The starting design was a 68-residue minibinder that laid its first and third helices against a mostly helical face of an archaeal HxlR-like helix-turn-helix protein.

Target sequence: MNNPSSCAAQDALSLVSKKWLLLALNSIAVYGTSRYNQLLERLSPISPKGLADVLKLMEDNGLIYKSRNKDSVGYAITSKGSDLDKAALPLLKWSRPFCKDEECSLAVEIDGQLSKSHISK

Starting binder sequence: SSEEDLKEAAKALLKALAKMAGIKPSSEDLEKAPEEVVKQASGNSWESFQAALKTAFLFIIASSKKKG

Predicted complex (target, then binder):
Amino acid sequence: MNNPSSCAAQDALSLVSKKWLLLALNSIAVYGTSRYNQLLERLSPISPKGLADVLKLMEDNGLIYKSRNKDSVGYAITSKGSDLDKAALPLLKWSRPFCKDEECSLAVEIDGQLSKSHISK
Amino acid sequence: SSEEDLKEAAKALLKALAKMAGIKPSSEDLEKAPEEVVKQASGNSWESFQAALKTAFLFIIASSKKKG
Repeated sequence: MNNPSSCAAQDALSLVSKKWLLLALNSIAVYGTSRYNQLLERLSPISPKGLADVLKLMEDNGLIYKSRNKDSVGYAITSKGSDLDKAALPLLKWSRPFCKDEECSLAVEIDGQLSKSHISK
Repeated sequence: SSEEDLKEAAKALLKALAKMAGIKPSSEDLEKAPEEVVKQASGNSWESFQAALKTAFLFIIASSKKKG
């Protein structure tokens, strides 16, 4: 009939199957509430569809939510999303030296996070 | 050491994924699985990292079923 453990495991695996999910999550964690076009610019090698897909997956899994502030709407991180970002950040940092040219723009967001959170202070 | 820091980070990520899946991994699995991630991901691409993480997480799932 149903197998909640198996379905939930598939959902968890899908989160790490998207190339850009952890980096998009980290961008929101670092810069705070972020609009779609801001994320698209920060993660510039990502396609518009790719970004939309990871945002939907993150929202569906409770990692981010849409936040309305005055006349703007953006994506904000949840406590669950923050926990995942903190857990993932050292692995993202570890992977940075392996970047090729295109993937190094991803490492720029990781560097920004590290500079902002600890290294520059 | 940076290798120990990376192993601890992989452990934290695997715990977070297991929690999302409703799985409670054993202490032994949380030691073994991160070691495999570190081994497979050393000197590697994002693809190697994601493959290593998937493999380690699938091991945790399988191990949870056997132990009950």

The binder's helix 1 ran from the target's Trp94 and Leu91, past Ala87, to Leu15 and Ala9. Helix 3 lay alongside, covering the target's Leu92, Val16 and Leu13. All structures and outcomes here were computed, so each verdict reflects a prediction and not an experiment.

The first design swapped alanine 12 to serine and glutamine 50 to leucine. In helix 1, Ala12 had rested on the target's Ala87; in helix 3, Gln50 had hydrogen-bonded to the backbone of the target's Val16. The variant was predicted to be a better binder than the start and became the running best. Ser12 added a hydrogen bond to the Ala87 backbone, Leu50 lay against the target's Ser17, and the binder's Lys19 gained a salt bridge to the target's Asp83. The new polar contacts may have outweighed the lost one.

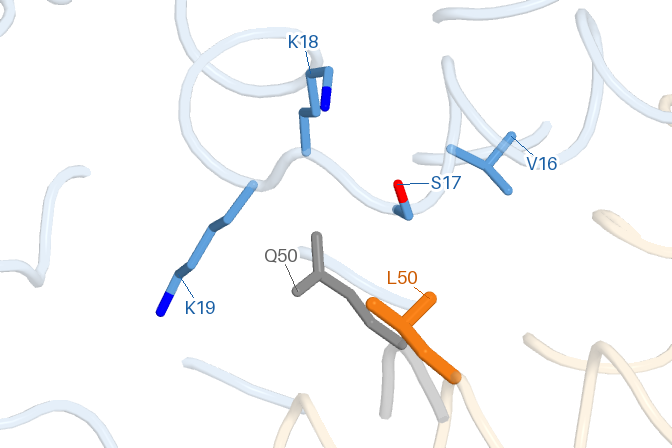
Glutamine 50 to leucine near the target's Val16 and Ser17, with the old side chain gray, the new one orange and target residues blue. In every panel, a dashed line is a polar contact in that particular model; some don't hold up in repeat predictions, and the text doesn't count them.

The next design changed alanine 9 to methionine and tryptophan 46 to aspartate. Ala9 had sat against the target's Pro90 and Leu91, and Trp46 against its Lys19, Leu22, Leu91 and Ser95. Engineered into the running best, these swaps greatly loosened predicted binding, and no reliable pose emerged. Methionine may have crowded a tight spot, while aspartate removed a broad nonpolar surface.

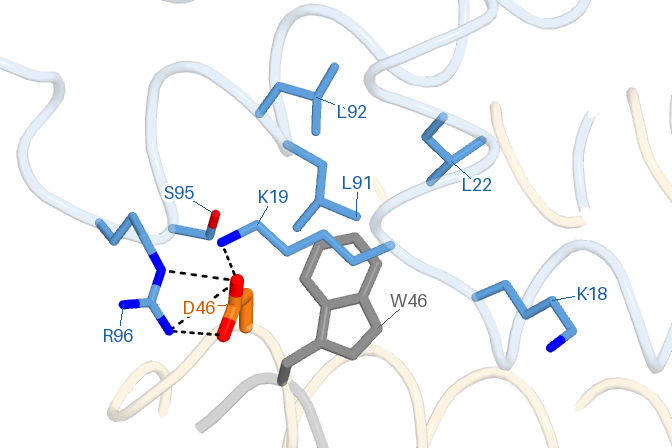
Tryptophan 46 to aspartate near the target's Lys19, Leu22 and Leu91.

Helix 3 was then altered by tryptophan 46 to tyrosine, phenylalanine 49 to leucine and leucine 50 to valine. Trp46 had covered the patch around the target's Leu22, Phe49 had touched its Leu91, and Leu50 its Ser17. The modelled grip tightened greatly, and this became the running best. In a shifted pose, Tyr46 hydrogen-bonded to the backbone of the target's Lys19 and packed against Lys19, Leu23 and Leu92. Leu49 met the target's Leu91 and Trp94, Val50 met its Lys19, and the binder's Ser2 gained hydrogen bonds to Trp94. The smaller side chains may together have let the helices settle better.

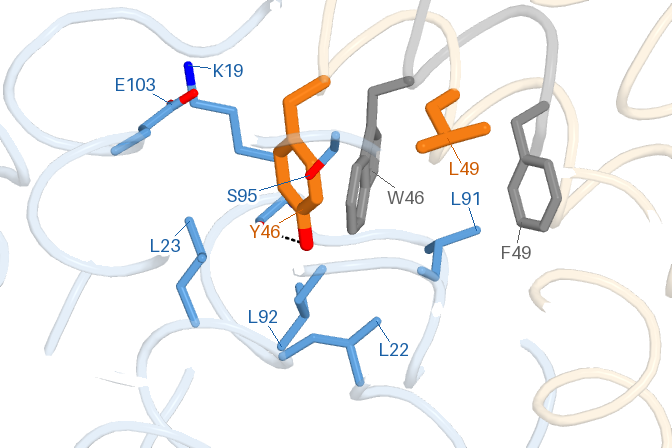
Tryptophan 46 to tyrosine and phenylalanine 49 to leucine near the target's Lys19, Leu23 and Leu91.

Serine 2 to phenylalanine came with phenylalanine 57 to methionine. Ser2 had hydrogen-bonded to the target's Trp94, and Phe57 had covered its Ala12 and Leu13. This variant was predicted to be a far worse binder than the running best. Phe2 lay against Trp94 without hydrogen bonding, and Met57 only grazed its partners, so both ends of the interface probably weakened.

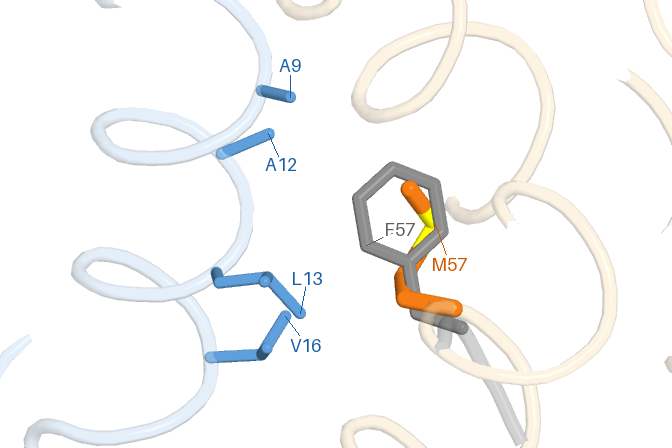
Phenylalanine 57 to methionine near the target's Ala12 and Leu13.

Another design combined asparagine 44 to lysine, serine 45 to glycine and leucine 49 to phenylalanine. In the loop before helix 3, Asn44 had touched the target's Phe98 and Ser45 had lacked a steady partner; Leu49 had met the target's Leu91 and Trp94. The swaps sharply loosened computed binding. Lys44 lost hold of Phe98, and Gly45 brushed Trp94. Phe49 kept the leucine's partners, but the pose moved and the binder's Ser2 lost its hydrogen bonds, perhaps because the ring needed more room.

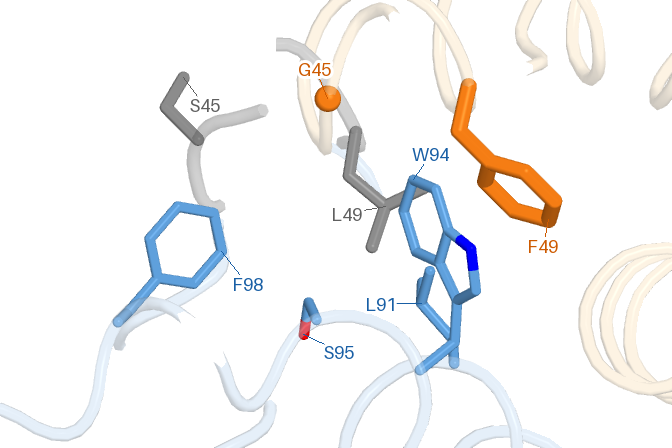
Leucine 49 to phenylalanine and serine 45 to glycine near the target's Leu91, Trp94 and Phe98.

The binder was next altered by glutamate 47 to aspartate and leucine 49 to lysine. Glu47 had leaned on the target's Lys19, and Leu49 on its Leu91 and Trp94. The predicted grip became much weaker. The shorter Asp47 made no lasting contact, and the binder's Ser2 again lost its hydrogen bonds. Lys49 still reached Leu91 and Trp94, but its charge probably suited these nonpolar neighbours poorly.

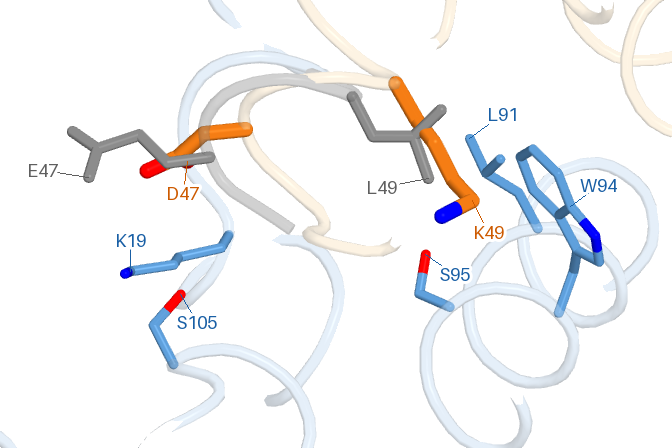
Leucine 49 to lysine and glutamate 47 to aspartate near the target's Lys19, Leu91 and Trp94.

Leucine 13 to methionine was tried with tyrosine 46 to lysine and valine 50 to leucine. Leu13 had touched the target's Ala88, Tyr46 its Lys19, Leu23 and Leu92, and Val50 its Lys19. The variant was a far poorer predicted binder than the running best. Met13 reached further, to the target's Leu22 and Leu84, and Leu50 added its Val16. Lys46 turned to the target's Cys99 and formed a salt bridge with Glu103, which apparently did not make up for the ring's packing and backbone hydrogen bond.

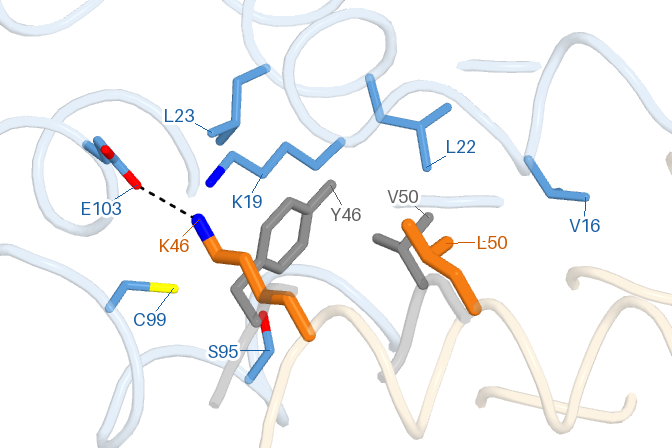
Tyrosine 46 to lysine and valine 50 to leucine near the target's Val16, Lys19 and Glu103.

Helix 1 then received alanine 9 to threonine, serine 12 to glutamate and leucine 17 to proline. Ala9 had lain against the target's Pro90 and Leu91, Ser12 had bonded to its Ala87 backbone, and Leu17 had touched its Val16. These swaps greatly loosened predicted binding and left the binder's placement uncertain. Proline tends to break a helix, and the other swaps added bulk where small residues had fitted.

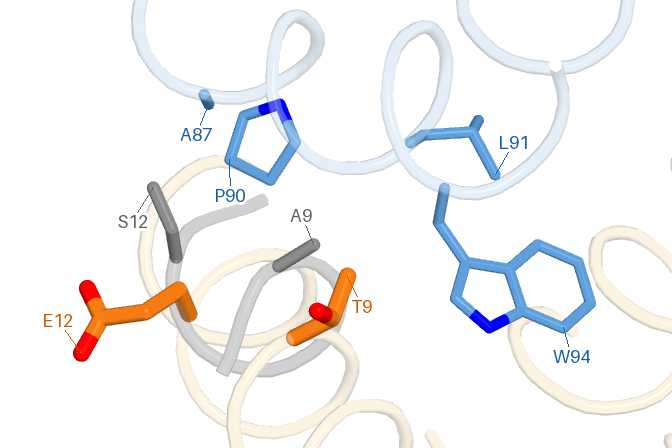
Alanine 9 to threonine and serine 12 to glutamate near the target's Ala87, Pro90 and Leu91.

A further design carried leucine 49 to lysine, phenylalanine 57 to tyrosine and leucine 58 to valine. Leu49 had contacted the target's Leu91 and Trp94, Phe57 its Ala12 and Leu13, and Leu58 its Leu13. The modelled grip slackened greatly. Tyr57 hydrogen-bonded to the backbone of the target's Ala9 but left Ala12, and Val58 no longer held Leu13. Lys49 kept the leucine's partners, so thinner packing and an ill-placed charge were plausible causes.

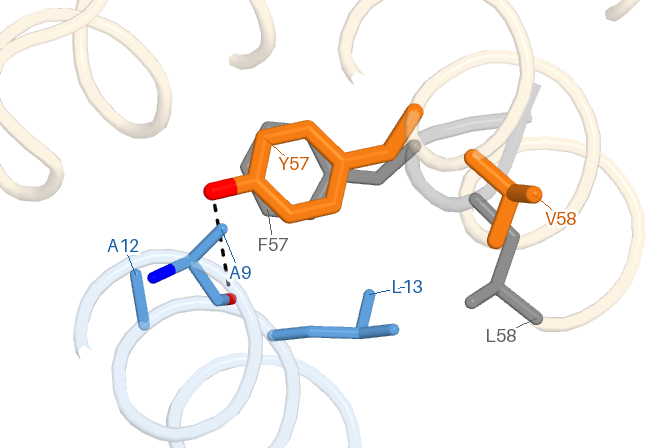
Phenylalanine 57 to tyrosine and leucine 58 to valine near the target's Ala9, Ala12 and Leu13.

Serine 2 to arginine, leucine 6 to isoleucine and alanine 16 to leucine came together. Ser2 had hydrogen-bonded to the target's Trp94, Leu6 had rested on it, and Ala16 had grazed the target's Leu84 and Ala87. The variant was predicted to bind far less well than the running best. Arg2 merely lay on Trp94, Ile6 added the target's Leu91, and Leu16 met its Asp83 and Leu84. The pose shifted and the binder's Ser12 lost its hydrogen bond, suggesting that added bulk had displaced helix 1.

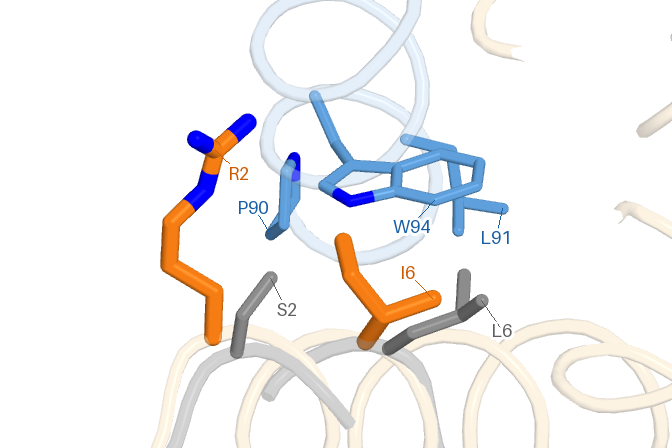
Leucine 6 to isoleucine and serine 2 to arginine near the target's Leu91 and Trp94, with the old binder laid onto the new pose.

Leucine 49 to phenylalanine was also paired with lysine 54 to leucine. Leu49 had met the target's Leu91 and Trp94, while Lys54 had skimmed its Leu13, Val16 and Ser17. The pair markedly loosened computed binding. Leu54 settled on Leu13, but Phe49 touched only Leu91. As in the earlier return to Phe49, the pose moved and the binder's Ser2 lost its hydrogen bonds, which pointed to the ring without isolating it.

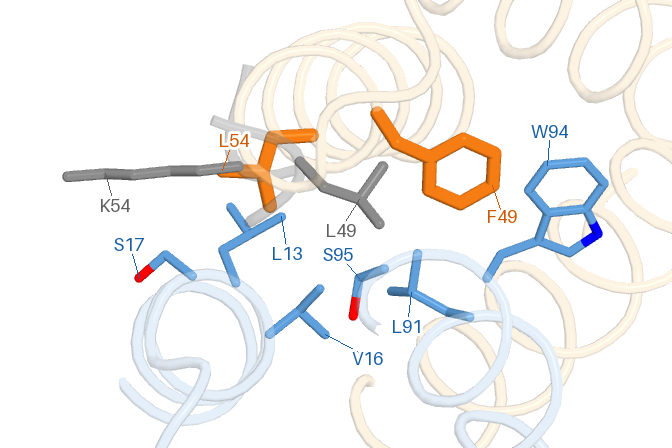
Leucine 49 to phenylalanine and lysine 54 to leucine near the target's Leu13, Leu91 and Trp94.

The binder was then altered by glutamate 47 to tyrosine and phenylalanine 57 to arginine. Glu47 had touched the target's Lys19, and Phe57 its Ala12 and Leu13. The predicted grip weakened greatly, and no dependable pose was found. Placing arginine's charge on a nonpolar patch was a likely cause, though the tyrosine may have contributed.

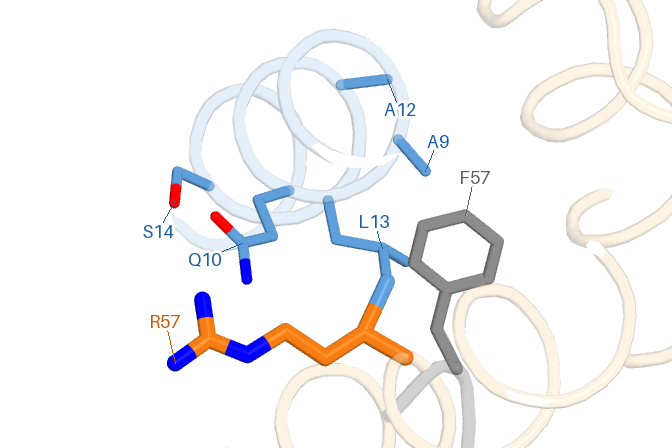
Phenylalanine 57 to arginine near the target's Ala12 and Leu13.

Alanine 21 to valine and isoleucine 61 to valine changed residues of helices 1 and 3 that had both touched the target's Ala9. The variant was a worse predicted binder than the running best. Val21 moved to the target's Ala8, Val61 hardly reached Ala9, and the binder's Tyr46 lost the target's Leu23 and Leu92. The fit around Ala9 seemed sensitive to small changes in size.

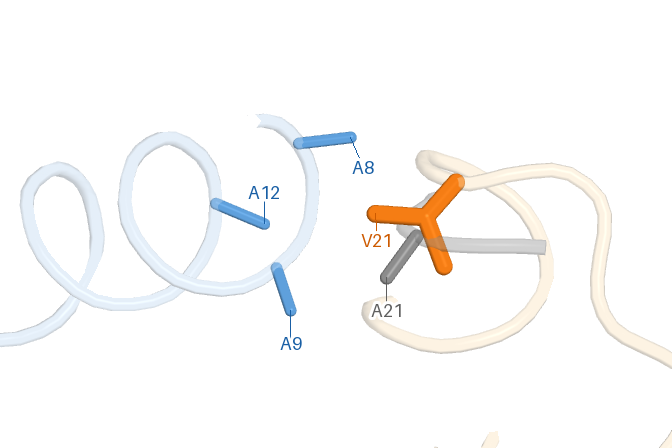
Alanine 21 to valine near the target's Ala8 and Ala9.

Aspartate 5 to tryptophan was combined with tyrosine 46 to aspartate and leucine 49 to valine. Asp5 had grazed the target's Trp94, Tyr46 had held its Lys19, Leu23 and Leu92, and Leu49 its Leu91 and Trp94. The swaps greatly loosened modelled binding, leaving no trustworthy pose. Shrinking both helix 3 residues probably removed too much nonpolar contact.

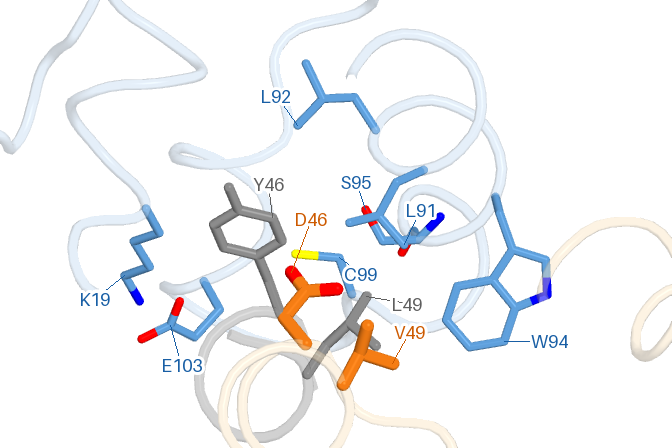
Tyrosine 46 to aspartate and leucine 49 to valine near the target's Lys19, Leu91 and Trp94.

Alanine 21 to histidine came with leucine 49 to glutamine. Ala21 had sat against the target's Ala9, and Leu49 against its Leu91 and Trp94. The computed grip became far looser, and the binder could not be placed with confidence. Both swaps brought polar groups to nonpolar contacts, and histidine may also have been too large.

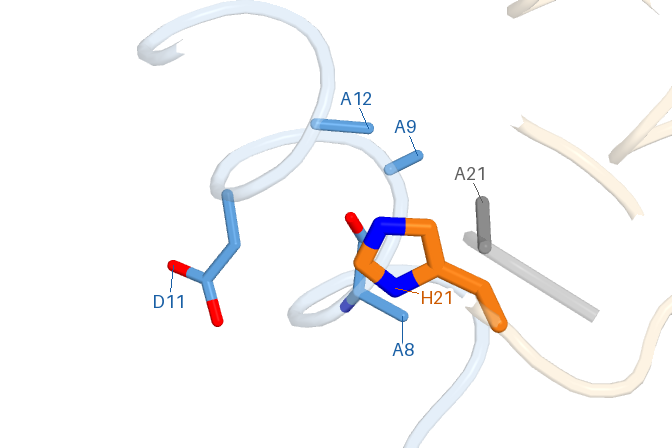
Alanine 21 to histidine near the target's Ala8, Ala9 and Ala12.

Methionine 20 to tryptophan was paired with tyrosine 46 to aspartate. Met20 had lain on the target's Leu15, Lys80 and Leu84, and Tyr46 on its Lys19, Leu23 and Leu92. The variant was predicted to be a much weaker binder than the running best. Trp20 traded Leu84 for the target's Asn61 and Leu63. Asp46 formed a salt bridge with the target's Lys19 but reached neither leucine, so charge pairing again seemed a poor substitute for the ring.

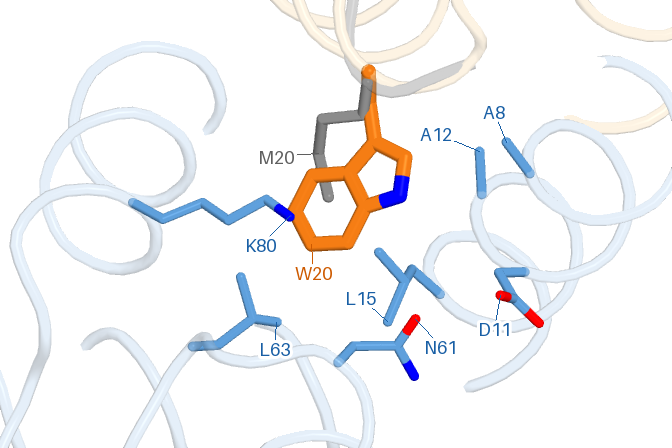
Methionine 20 to tryptophan near the target's Leu15, Asn61, Leu63 and Lys80.

Aspartate 5 to tryptophan and alanine 21 to tyrosine changed opposite ends of helix 1. Asp5 had brushed the target's Trp94, and Ala21 had touched its Ala9. The swaps sharply loosened predicted binding. Trp5 lay on the target's Pro90 and Trp94, while Tyr21 spread over its Ala8, Asp11, Ala12 and Leu15 and hydrogen-bonded to Asn61. The rings may have levered the helix aside, since the pose shifted and the binder's Ser2 and Ser12 lost their hydrogen bonds.

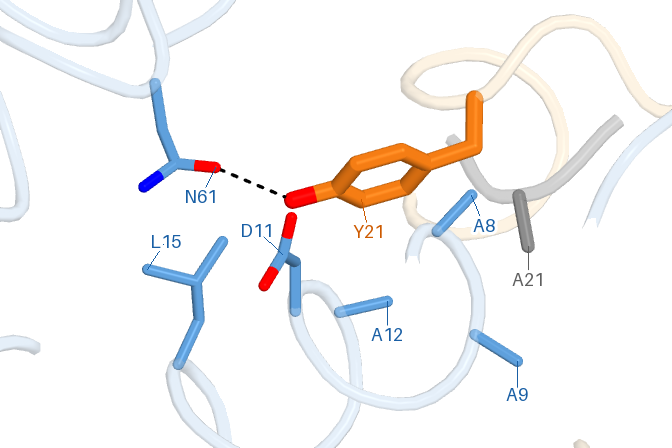
Alanine 21 to tyrosine near the target's Ala8, Ala12, Leu15 and Asn61.

The best design overall was the third, carrying Ser12, Tyr46, Leu49 and Val50. It was predicted to bind far better than the start, with a confidently modelled interface.

Final binder sequence: SSEEDLKEAAKSLLKALAKMAGIKPSSEDLEKAPEEVVKQASGNSYESLVAALKTAFLFIIASSKKKG

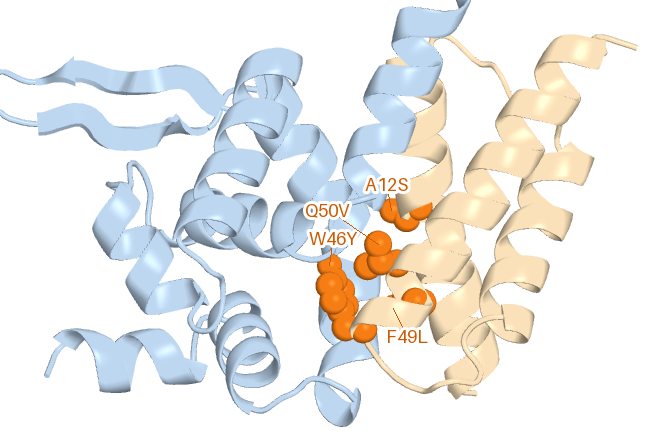
The whole final complex, with the target pale blue, the binder pale orange and side chains that differ from the start as orange spheres.

Because swaps always came in groups, the preferences at single positions remained inferences. On the binder's helix 3, the predictions favored tyrosine at 46, able to pack against the target's Leu23 and Leu92 while hydrogen-bonding to its Lys19 backbone. They favored leucine at 49 against the target's Leu91 and Trp94, valine at 50 beside its Lys19, and nonpolar Phe57, Leu58 and Ile61 over its Ala9, Ala12 and Leu13. On helix 1, they favored serines at 2 and 12 for hydrogen bonds to the target's Trp94 and Ala87, small alanines at 9 and 21, and Leu13, Leu17 and Met20 for nonpolar packing. They disfavored designs with charges at 46, 49 or 57, a return to phenylalanine at 49, or proline or added bulk in helix 1, even when those designs made new contacts.